Q: The target is the bacterial flagellar protein FlgN, whose long helical surface mixes hydrophobic side chains with charged ones. How does a small binder cover the first kind while accommodating the second?

Target sequence: MRDNDQLVGILEEEVSGYAELLDLLRKEKEAIISFNPVAIEEMAKRKDALLLKLRILDEERRRLLDERFKNSHEEPDLMTLYRETKDDRLPDLRGRLRSLLEGVQELNELNRIMIDRATVHVRMSSRFFQTFGVGETSPDTYSRQV

Starting binder: MKIEELFDEAIEILKNGSREEREKMAKKLRKFAREEKNERAKLLYALFKRYMVDEEDFEEFKKEKKKFIDED

Predicted structure:
């Protein structure tokens, strides 16, 4: 029980951190759709800091599991530890982490598609000026949608 | 043809450039955005920053996700 408490604490921090990352990706999506460069840069900065924190937590989780099973022939994973200890917090947290990681991957891919739309937006404004040869309406002004 | 050529080159480098090429173009875009107060350049610079930061980190997430899920 004592040994699982430390690991459970790290898993809870991972759950909280991945939930926060999901929220940042939602805000990033809105910033990209709005063509808002300040918000895009701010979300990237916050995401970078959060990804570093999560990497440290993931490494610590792995280290604790490896240490627990260093003298064992069994795999150092959460389900093996659950089968040995019957701590129901382990499959619960594992399931929550799995769901959050799937959501993060899906939303990140959506945001990559939104980036492609933003680059098309930049190019279309550029090609409009080239076609007509007149800069009466700046693409920057038009993209603001007054 | 300065600005539109810059943007076309930047978009090409964003999608297909090396890390070094992306870093050099991002510096050009930041300088241009600041000096010309160009909203499209600001947007493109922000997209460069987002793309350069996230690509390596999310490949790590994909590996961790697959490993974590496949450990069943």
């Amino acid at each position: 029980m004592r040994d699982n408490d430390q690991l459970v604490g790290i898993l809870e921090e991972e759950v909280s951190g991945y939930a926060e990352l999901l929220d940042l990706l939602r805000k990033e999506k809105e910033a990209i759709i709005s063509f808002n460069p300040v918000a895009i840069e701010e979300m990237a900065k916050r995401k970078d800091a959060l990804l570093l924190k999560l990497r440290i937590l993931d490494e610590e989780r792995r280290r604790l599991l490896d240490e627990r099973f260093k003298n064992s022939h069994e795999e150092p994973d959460l389900m093996t530890l659950y089968r040995e200890t019957k701590d129901d917090r382990l499959p619960d947290l594992r399931g929550r982490l799995r769901s959050l990681l799937e959501g993060v991957q899906e939303l990140n891919e959506l945001n990559r598609i939104m980036i492609d739309r933003a680059t098309v937006h930049v190019r279309m404004s550029s090609r409009f000026f080239q076609t007509f040869g007149v800069g009466e309406t700046s693409p920057d002004t038009y993209s603001r949608q007054v | 043809m300065k600005i539109e050529e810059l943007f076309d080159e930047a978009i090409e480098i964003l999608k297909n450039g090396s890390r070094e090429e992306r870093e050099k173009m991002a510096k050009k875009l930041r300088k241009f955005a600041r000096e010309e107060k160009n909203e499209r350049a600001k947007l493109l610079y922000a997209l460069f920053k987002r793309y350069m930061v996230d690509e390596e980190d999310f490949e790590e997430f994909k590996k961790e996700k697959k490993k974590f899920i496949d450990e069943d």

A: Each trial explores that by altering the working design, the best binder so far. Every structure and outcome here is computed rather than measured.

Q: In the binder's third helix, Leu43 rests against the target's Phe35 and Val122. What does Leu43→Ala do?

A: The predicted effect is strongly negative, and the binder has no reliable placement. Alanine is probably too short to cover this hydrophobic patch.

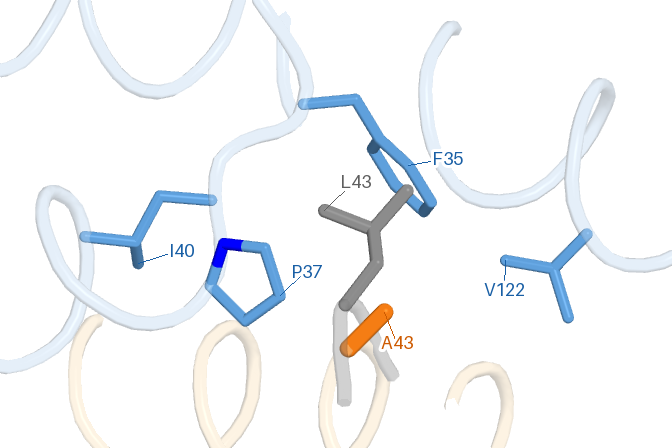
Leu43→Ala near Phe35 and Val122, with the old side chain gray, the new one orange and target residues blue. Throughout, dashed lines are the polar contacts of just the one model drawn; the text goes by what most predictions agree on, which may be fewer bonds.

Q: Phe7 contacts target Val122, while Leu47 contacts Ile115 and Ala118. What about Phe7→Leu with Leu47→Lys?

A: The pair is predicted to weaken binding, and the model cannot settle on an arrangement. Burying lysine's charge against nonpolar residues may be costly, though either substitution could be responsible.

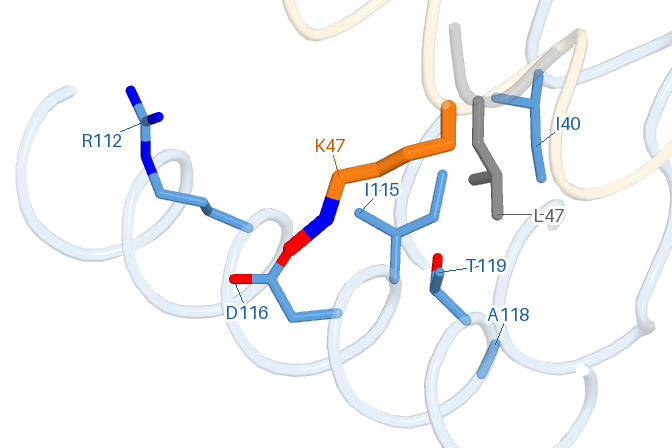
Leu47→Lys near target Ile115 and Ala118.

Q: Asn38, in a binder loop, hydrogen-bonds to target Asp140. And Asn38→His?

A: It is predicted to be neutral. Histidine makes no lasting contact, so that bond seems dispensable. The starting binder remains the working design.

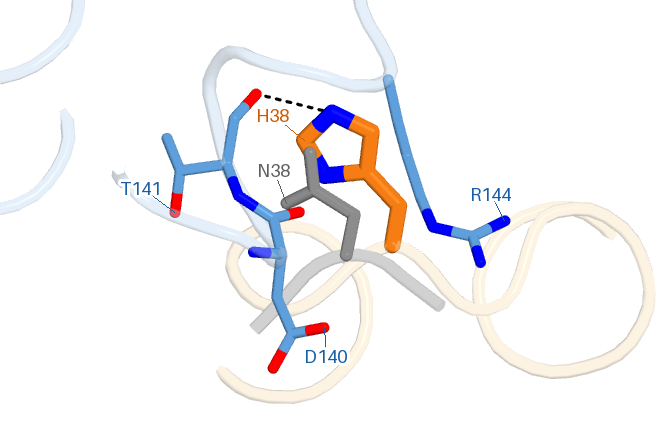
Asn38→His near target Asp140.

Q: Asp8 forms a salt bridge with target Arg123, and Phe61 lies against Tyr18 and Leu101. What follows from Asp8→Val and Phe61→Tyr?

A: By the model, the binder is about as likely to bind, and neither is kept. Val8 only grazes Arg123, while Tyr61 retains Tyr18 but loses Leu101. The exposed salt bridge may contribute little.

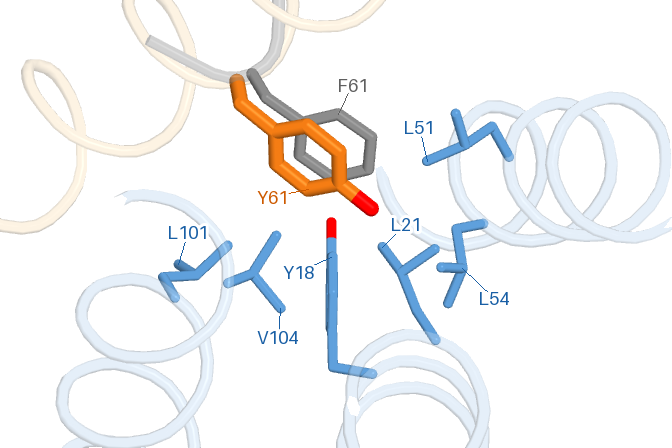
Phe61→Tyr near target Tyr18 and Leu101.

Q: Consider Phe7→Tyr, Asn38→Arg, Ala46→Tyr and Glu55→Asp. Phe7 touches target Val122, Asn38 bonds to Asp140, Ala46 meets Pro37 and Ile40, and Glu55 has no regular partner.

A: Together they are predicted to be highly deleterious, leaving no trustworthy complex. Tyrosine may not fit where alanine sits snugly, but this trial cannot single it out.

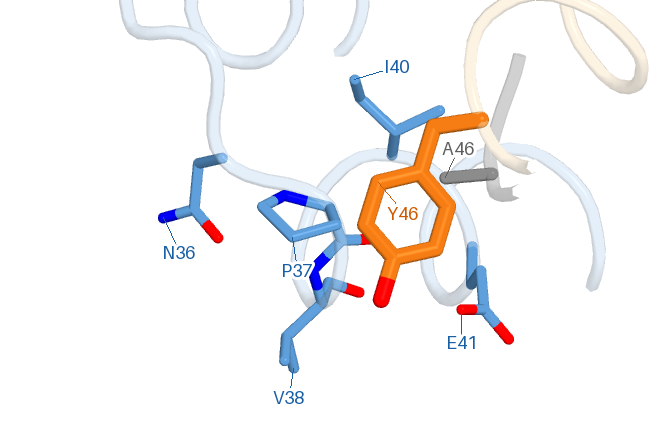
Ala46→Tyr, overlaid on the earlier pose, near target Pro37 and Ile40.

Q: What about Asp8→Glu, at the bridge to target Arg123, with Leu47→Arg, at the contact with Ile115 and Ala118?

A: Binding is predicted to weaken sharply, with the binder's position uncertain. Since glutamate preserves aspartate's charge, another positive charge at binder position 47 is the likelier cause.

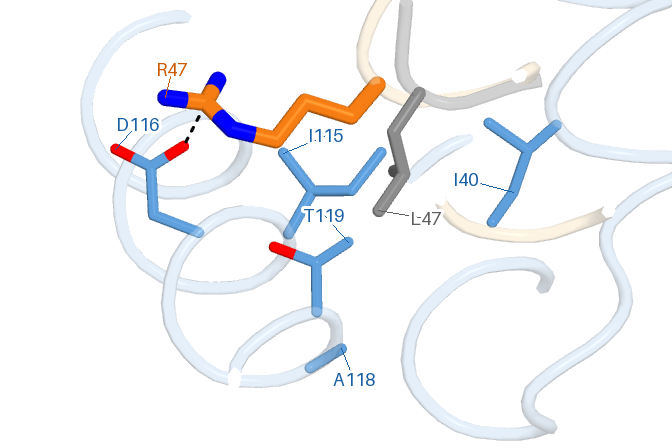
Leu47→Arg near target Ile115 and Ala118.

Q: Back at Leu43, against target Phe35 and Val122, how does Leu43→Phe fare?

A: Predicted binding is essentially unchanged, so leucine stays. The ring keeps both partners and adds Ile40 and Ala118, but binder Leu47 loses Ala118. Given the alanine result, this position seems to need hydrophobic bulk, with leucine providing enough.

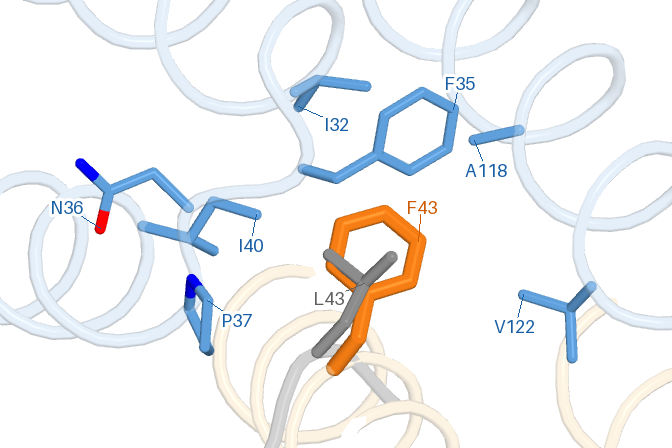
Leu43→Phe among target Phe35, Ile40, Ala118 and Val122.

Q: Take Phe7→Arg, Glu39→His, Leu47→Val and Asp54→Tyr. Phe7 meets target Val122, Glu39 has no stable contact, Leu47 meets Ile115 and Ala118, and Asp54 pairs with Lys47 near Glu28.

A: The predicted effect is negative. The binder shifts, with His39 bonding to the target's Phe35 backbone, Val47 keeping Ile115, and Tyr54 meeting Lys47, Leu51 and Asn108. The lost salt bridge, or repulsion between Arg7 and target Arg123, may outweigh the gains.

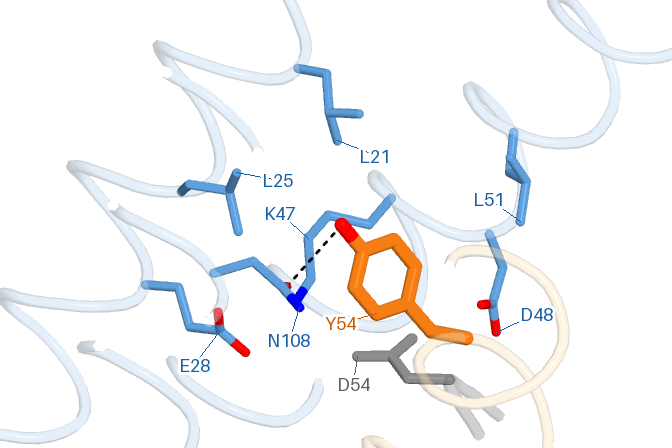
Asp54→Tyr near target Lys47, Leu51 and Asn108.

Q: What of Leu47→Ala with Arg50→Leu? Leu47 covers target Ile115 and Ala118. Arg50 touches Ile115, pairs with Glu28 and bonds to Asn108, close to Lys47 and Arg112.

A: This binder is much more likely to bind, by the model, and becomes the working design. Ala47 keeps Ile115, while Leu50 nestles among the target's Glu28, Ile32, Ile40, Ala44 and Ile115. Filling that largely hydrophobic pocket and removing a charge from positive surroundings probably outweighs the salt bridge, though alanine may contribute too.

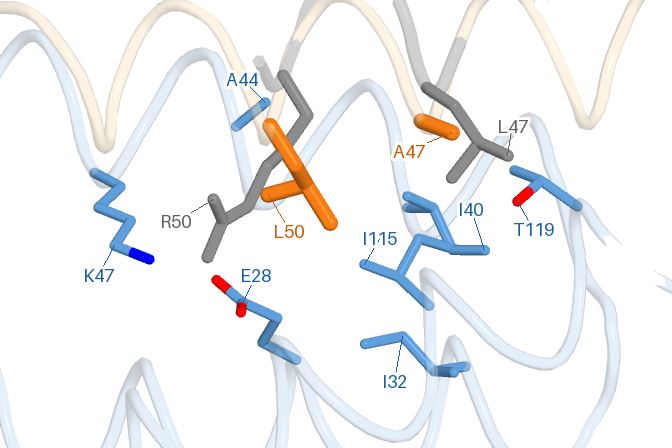
Arg50→Leu and Leu47→Ala near target Ile32, Ile40 and Ile115.

Q: Asn38 now lacks a steady partner, and Lys62 touches target Gln105. What do Asn38→Tyr and Lys62→His bring?

A: They are predicted to be deleterious. Tyr38 finds no partner, while His62 bonds to Gln105 and reaches Leu101. These contacts do not explain the decline, although binder Phe7 and Phe61 lose some packing elsewhere.

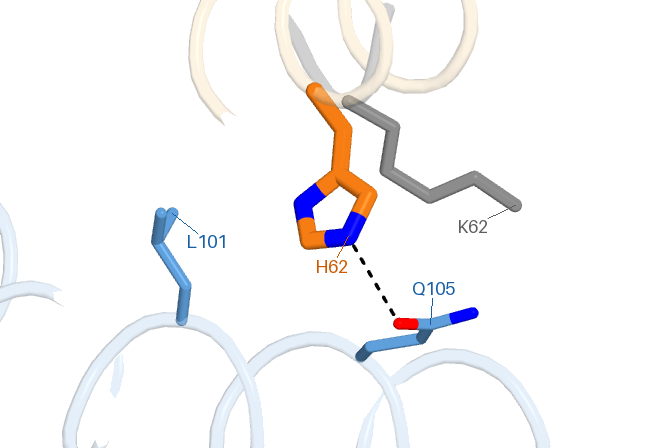
Lys62→His near target Leu101 and Gln105.

Q: Suppose Asp8→Gln, Glu39→Val, Arg40→Glu and Lys42→Val come together. Asp8 pairs with target Arg123, Glu39 brushes Pro37, Arg40 touches Val122, and Lys42 rests on Pro37.

A: The model makes binding far less likely. Gln8 loses the bridge, Glu40 keeps Val122, and both new valines reach target Phe35. The binder moves, pulling Ala46 off Pro37 and Ala47 off Ile115, so the new packing may come at the expense of the old.

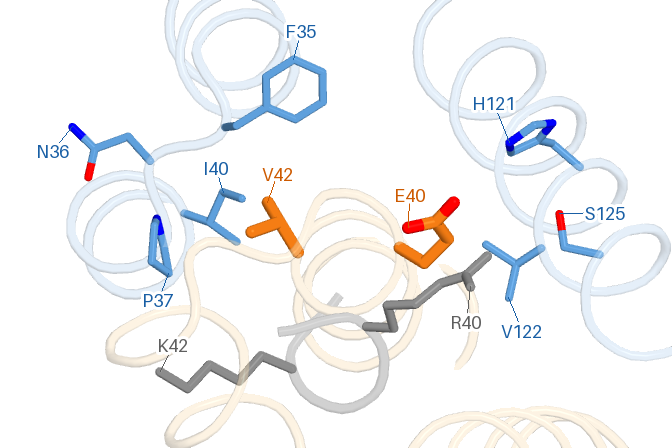
Arg40→Glu and Lys42→Val near target Phe35, Pro37 and Val122.

Q: Phe58 lies on target Leu51, Val104 and Asn108, and Phe61 on Tyr18, Leu21, Leu51, Leu54 and Leu101. How about Phe58→His and Phe61→Met?

A: These are predicted to weaken binding. His58 just hydrogen-bonds to Asn108, and Met61 retains only Tyr18 and Leu51. The phenyl rings probably fill this leucine-rich groove better.

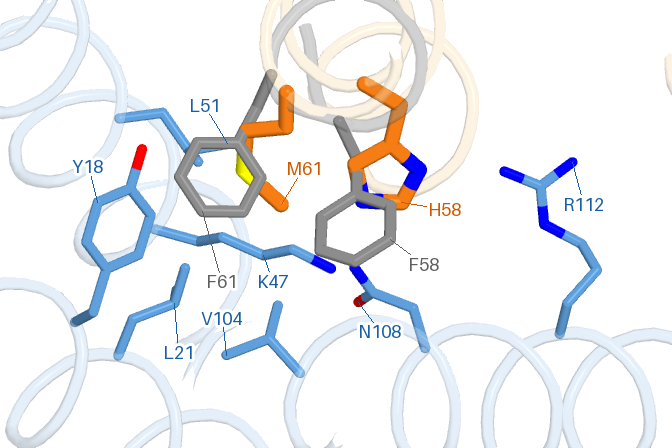
Phe61→Met and Phe58→His near target Tyr18, Leu51 and Asn108.

Q: Leu50 occupies the target's Ile32, Ile40 and Ile115 pocket. Ile69 touches Leu97 and Arg98, its backbone bonding to Arg94. What happens with Leu50→Arg and Ile69→Leu?

A: The predicted effect is large and negative. Leu69 keeps those contacts and adds Leu101. Arg50 regains the Glu28 bridge but abandons Ile32, Ile40 and Ala44 and approaches target Lys47. That suggests leucine at binder position 50 drove much of the earlier gain.

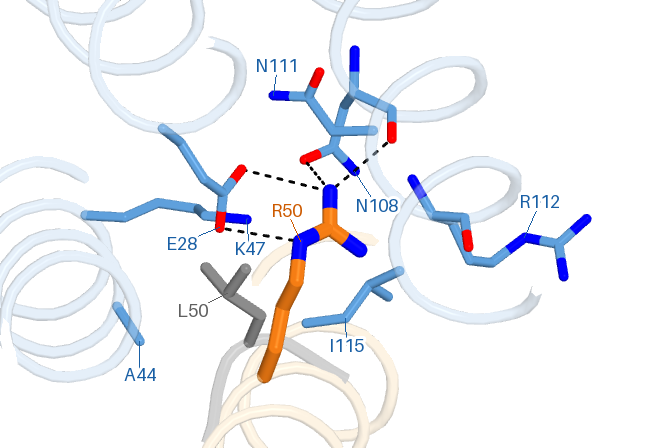
Leu50→Arg near target Glu28, Lys47 and Asn108.

Q: Asp70 only skims target Arg94 and Arg98. What does Asp70→Leu do?

A: It is predicted to strengthen binding and joins the working design. Leu70 leans on Arg98, and its backbone bonds to Arg94. Arginine's hydrocarbon stem can support nonpolar packing, which may be worth more than a loose charge attraction.

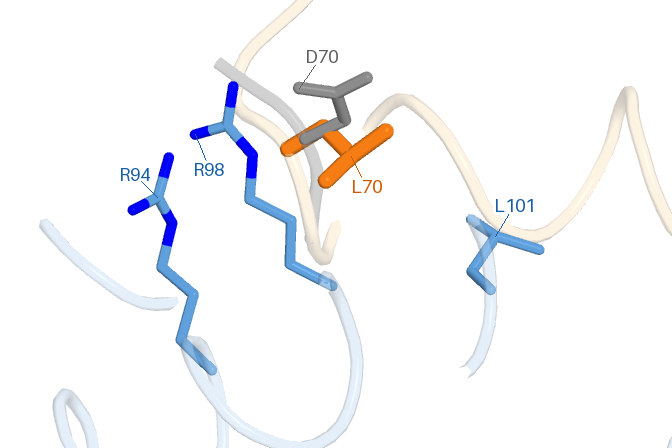
Asp70→Leu near target Arg94 and Arg98.

Q: Now take Glu36→Gln, Tyr51→Trp, Asp57→Leu and Phe58→Ser. Glu36 has no steady contact, and Tyr51 touches target Arg112 and Ile115 and bonds to Asp116. Asp57 meets Leu51 near Asp48, and Phe58 covers Leu51, Val104 and Asn108.

A: The set is predicted to be severely deleterious. In a shifted complex, Gln36 remains unengaged, Trp51 keeps only Ile115, Leu57 meets Leu51 and Asn108, and Ser58 bonds to Glu109 and Arg112. Losing Phe58's packing is again a plausible cause, as is losing tyrosine's hydrogen bond.

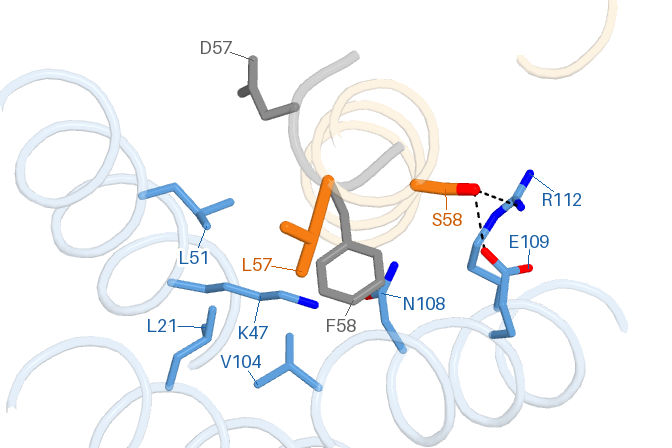
Phe58→Ser and Asp57→Leu near target Leu51, Asn108 and Arg112, with the old binder overlaid on the new pose.

Q: What about Arg40→Lys, Lys65→Ala, Leu70→Thr and Glu71→Leu? Arg40 touches target Val122. Lys65 pairs with Glu14 and Asp58 and touches Tyr18, near Arg61. Leu70 engages Arg94 and Arg98, and Glu71 sits near Asp77.

A: The predicted effect is positive, and all are carried forward. Lys40 adds a hydrogen bond to Ser126, Ala65 meets Leu101, and Thr70 and Leu71 make only glancing contacts. Binder Phe68 also reaches target Leu11. Relief of repulsion near Arg61 and Asp77 may help, but no substitution is isolated, and leucine appears unnecessary at binder position 70.

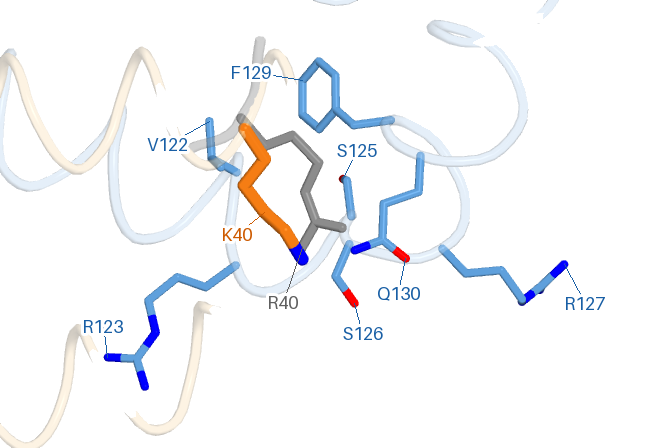
Arg40→Lys near target Val122 and Ser126.

Q: The binder's terminal Asp72 hardly touches target Arg98. And Asp72→Asn?

A: Binding is predicted to weaken greatly. Asn72 has no persistent contact, and binder Phe68 loses target Leu11. The negative charge may help position this end near the target's arginines, but the contacts scarcely explain so large an effect.

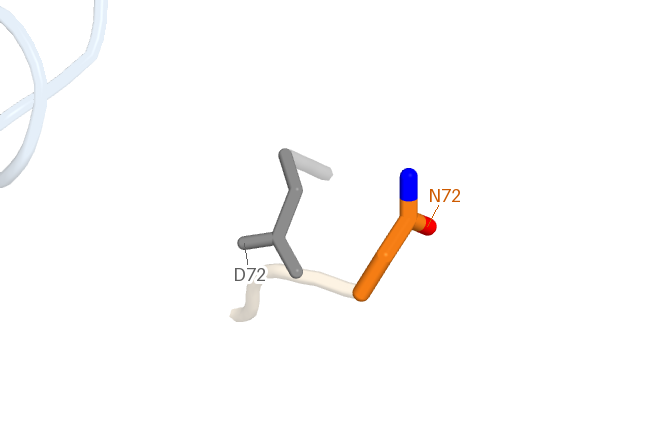
Asp72→Asn, with the old binder overlaid on the new pose and no target residue close enough to draw.

Q: Consider Asp8→Glu, Tyr45→Met, Lys62→Glu and Phe68→Gln. Asp8 pairs with target Arg123, Tyr45 bonds to Glu41, Lys62 touches Gln105, and Phe68 sits among Leu11, Arg61, Leu65 and Leu78.

A: The result is less likely to bind, by the model. Glu8 preserves the bridge, Met45 touches Glu41 without a hydrogen bond, and Glu62 bonds to Gln105. Gln68 retains only Arg61, so uncovering the target's leucines may be the main cost.

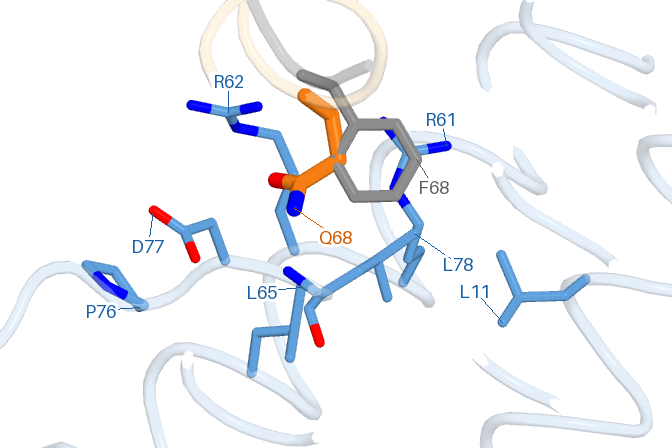
Phe68→Gln near target Leu11, Arg61, Leu65 and Leu78.

Q: Which design is best overall?

A: The one carrying Arg40→Lys, Leu47→Ala, Arg50→Leu, Lys65→Ala, Asp70→Thr and Glu71→Leu. Its interface is modelled confidently, and it is predicted to be far more likely to bind than the starting binder.

Final sequence: MKIEELFDEAIEILKNGSREEREKMAKKLRKFAREEKNEKAKLLYAAFKLYMVDEEDFEEFKKEAKKFITLD

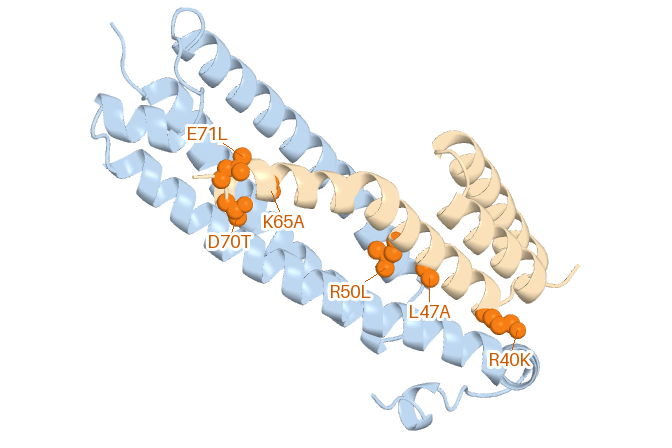
The final complex, with the target pale blue, the binder pale orange and side chains that differ from the start as orange spheres.

Q: What does this target want from a binder?

A: The predictions favor hydrophobic side chains along the binder's third helix. Position 43 needs leucine or phenylalanine against target Phe35 and Val122, and Leu50 suits the pocket formed by Ile32, Ile40 and Ile115. Binder Phe58, Phe61 and Phe68 cover the leucine-rich surface beyond, while alanine fits at 46 and 47.

Polar support appears to come from binder Tyr51 bonding to target Asp116, and Asp54 pairing with Lys47 and Arg112. Binder Asp72 is worth retaining, though its role is unclear. The predictions disfavor positive charge at binder positions 47 and 50, shrinking Leu43 to alanine, and trading the phenylalanines' packing for polar contacts, although most of these lessons rest on combined substitutions.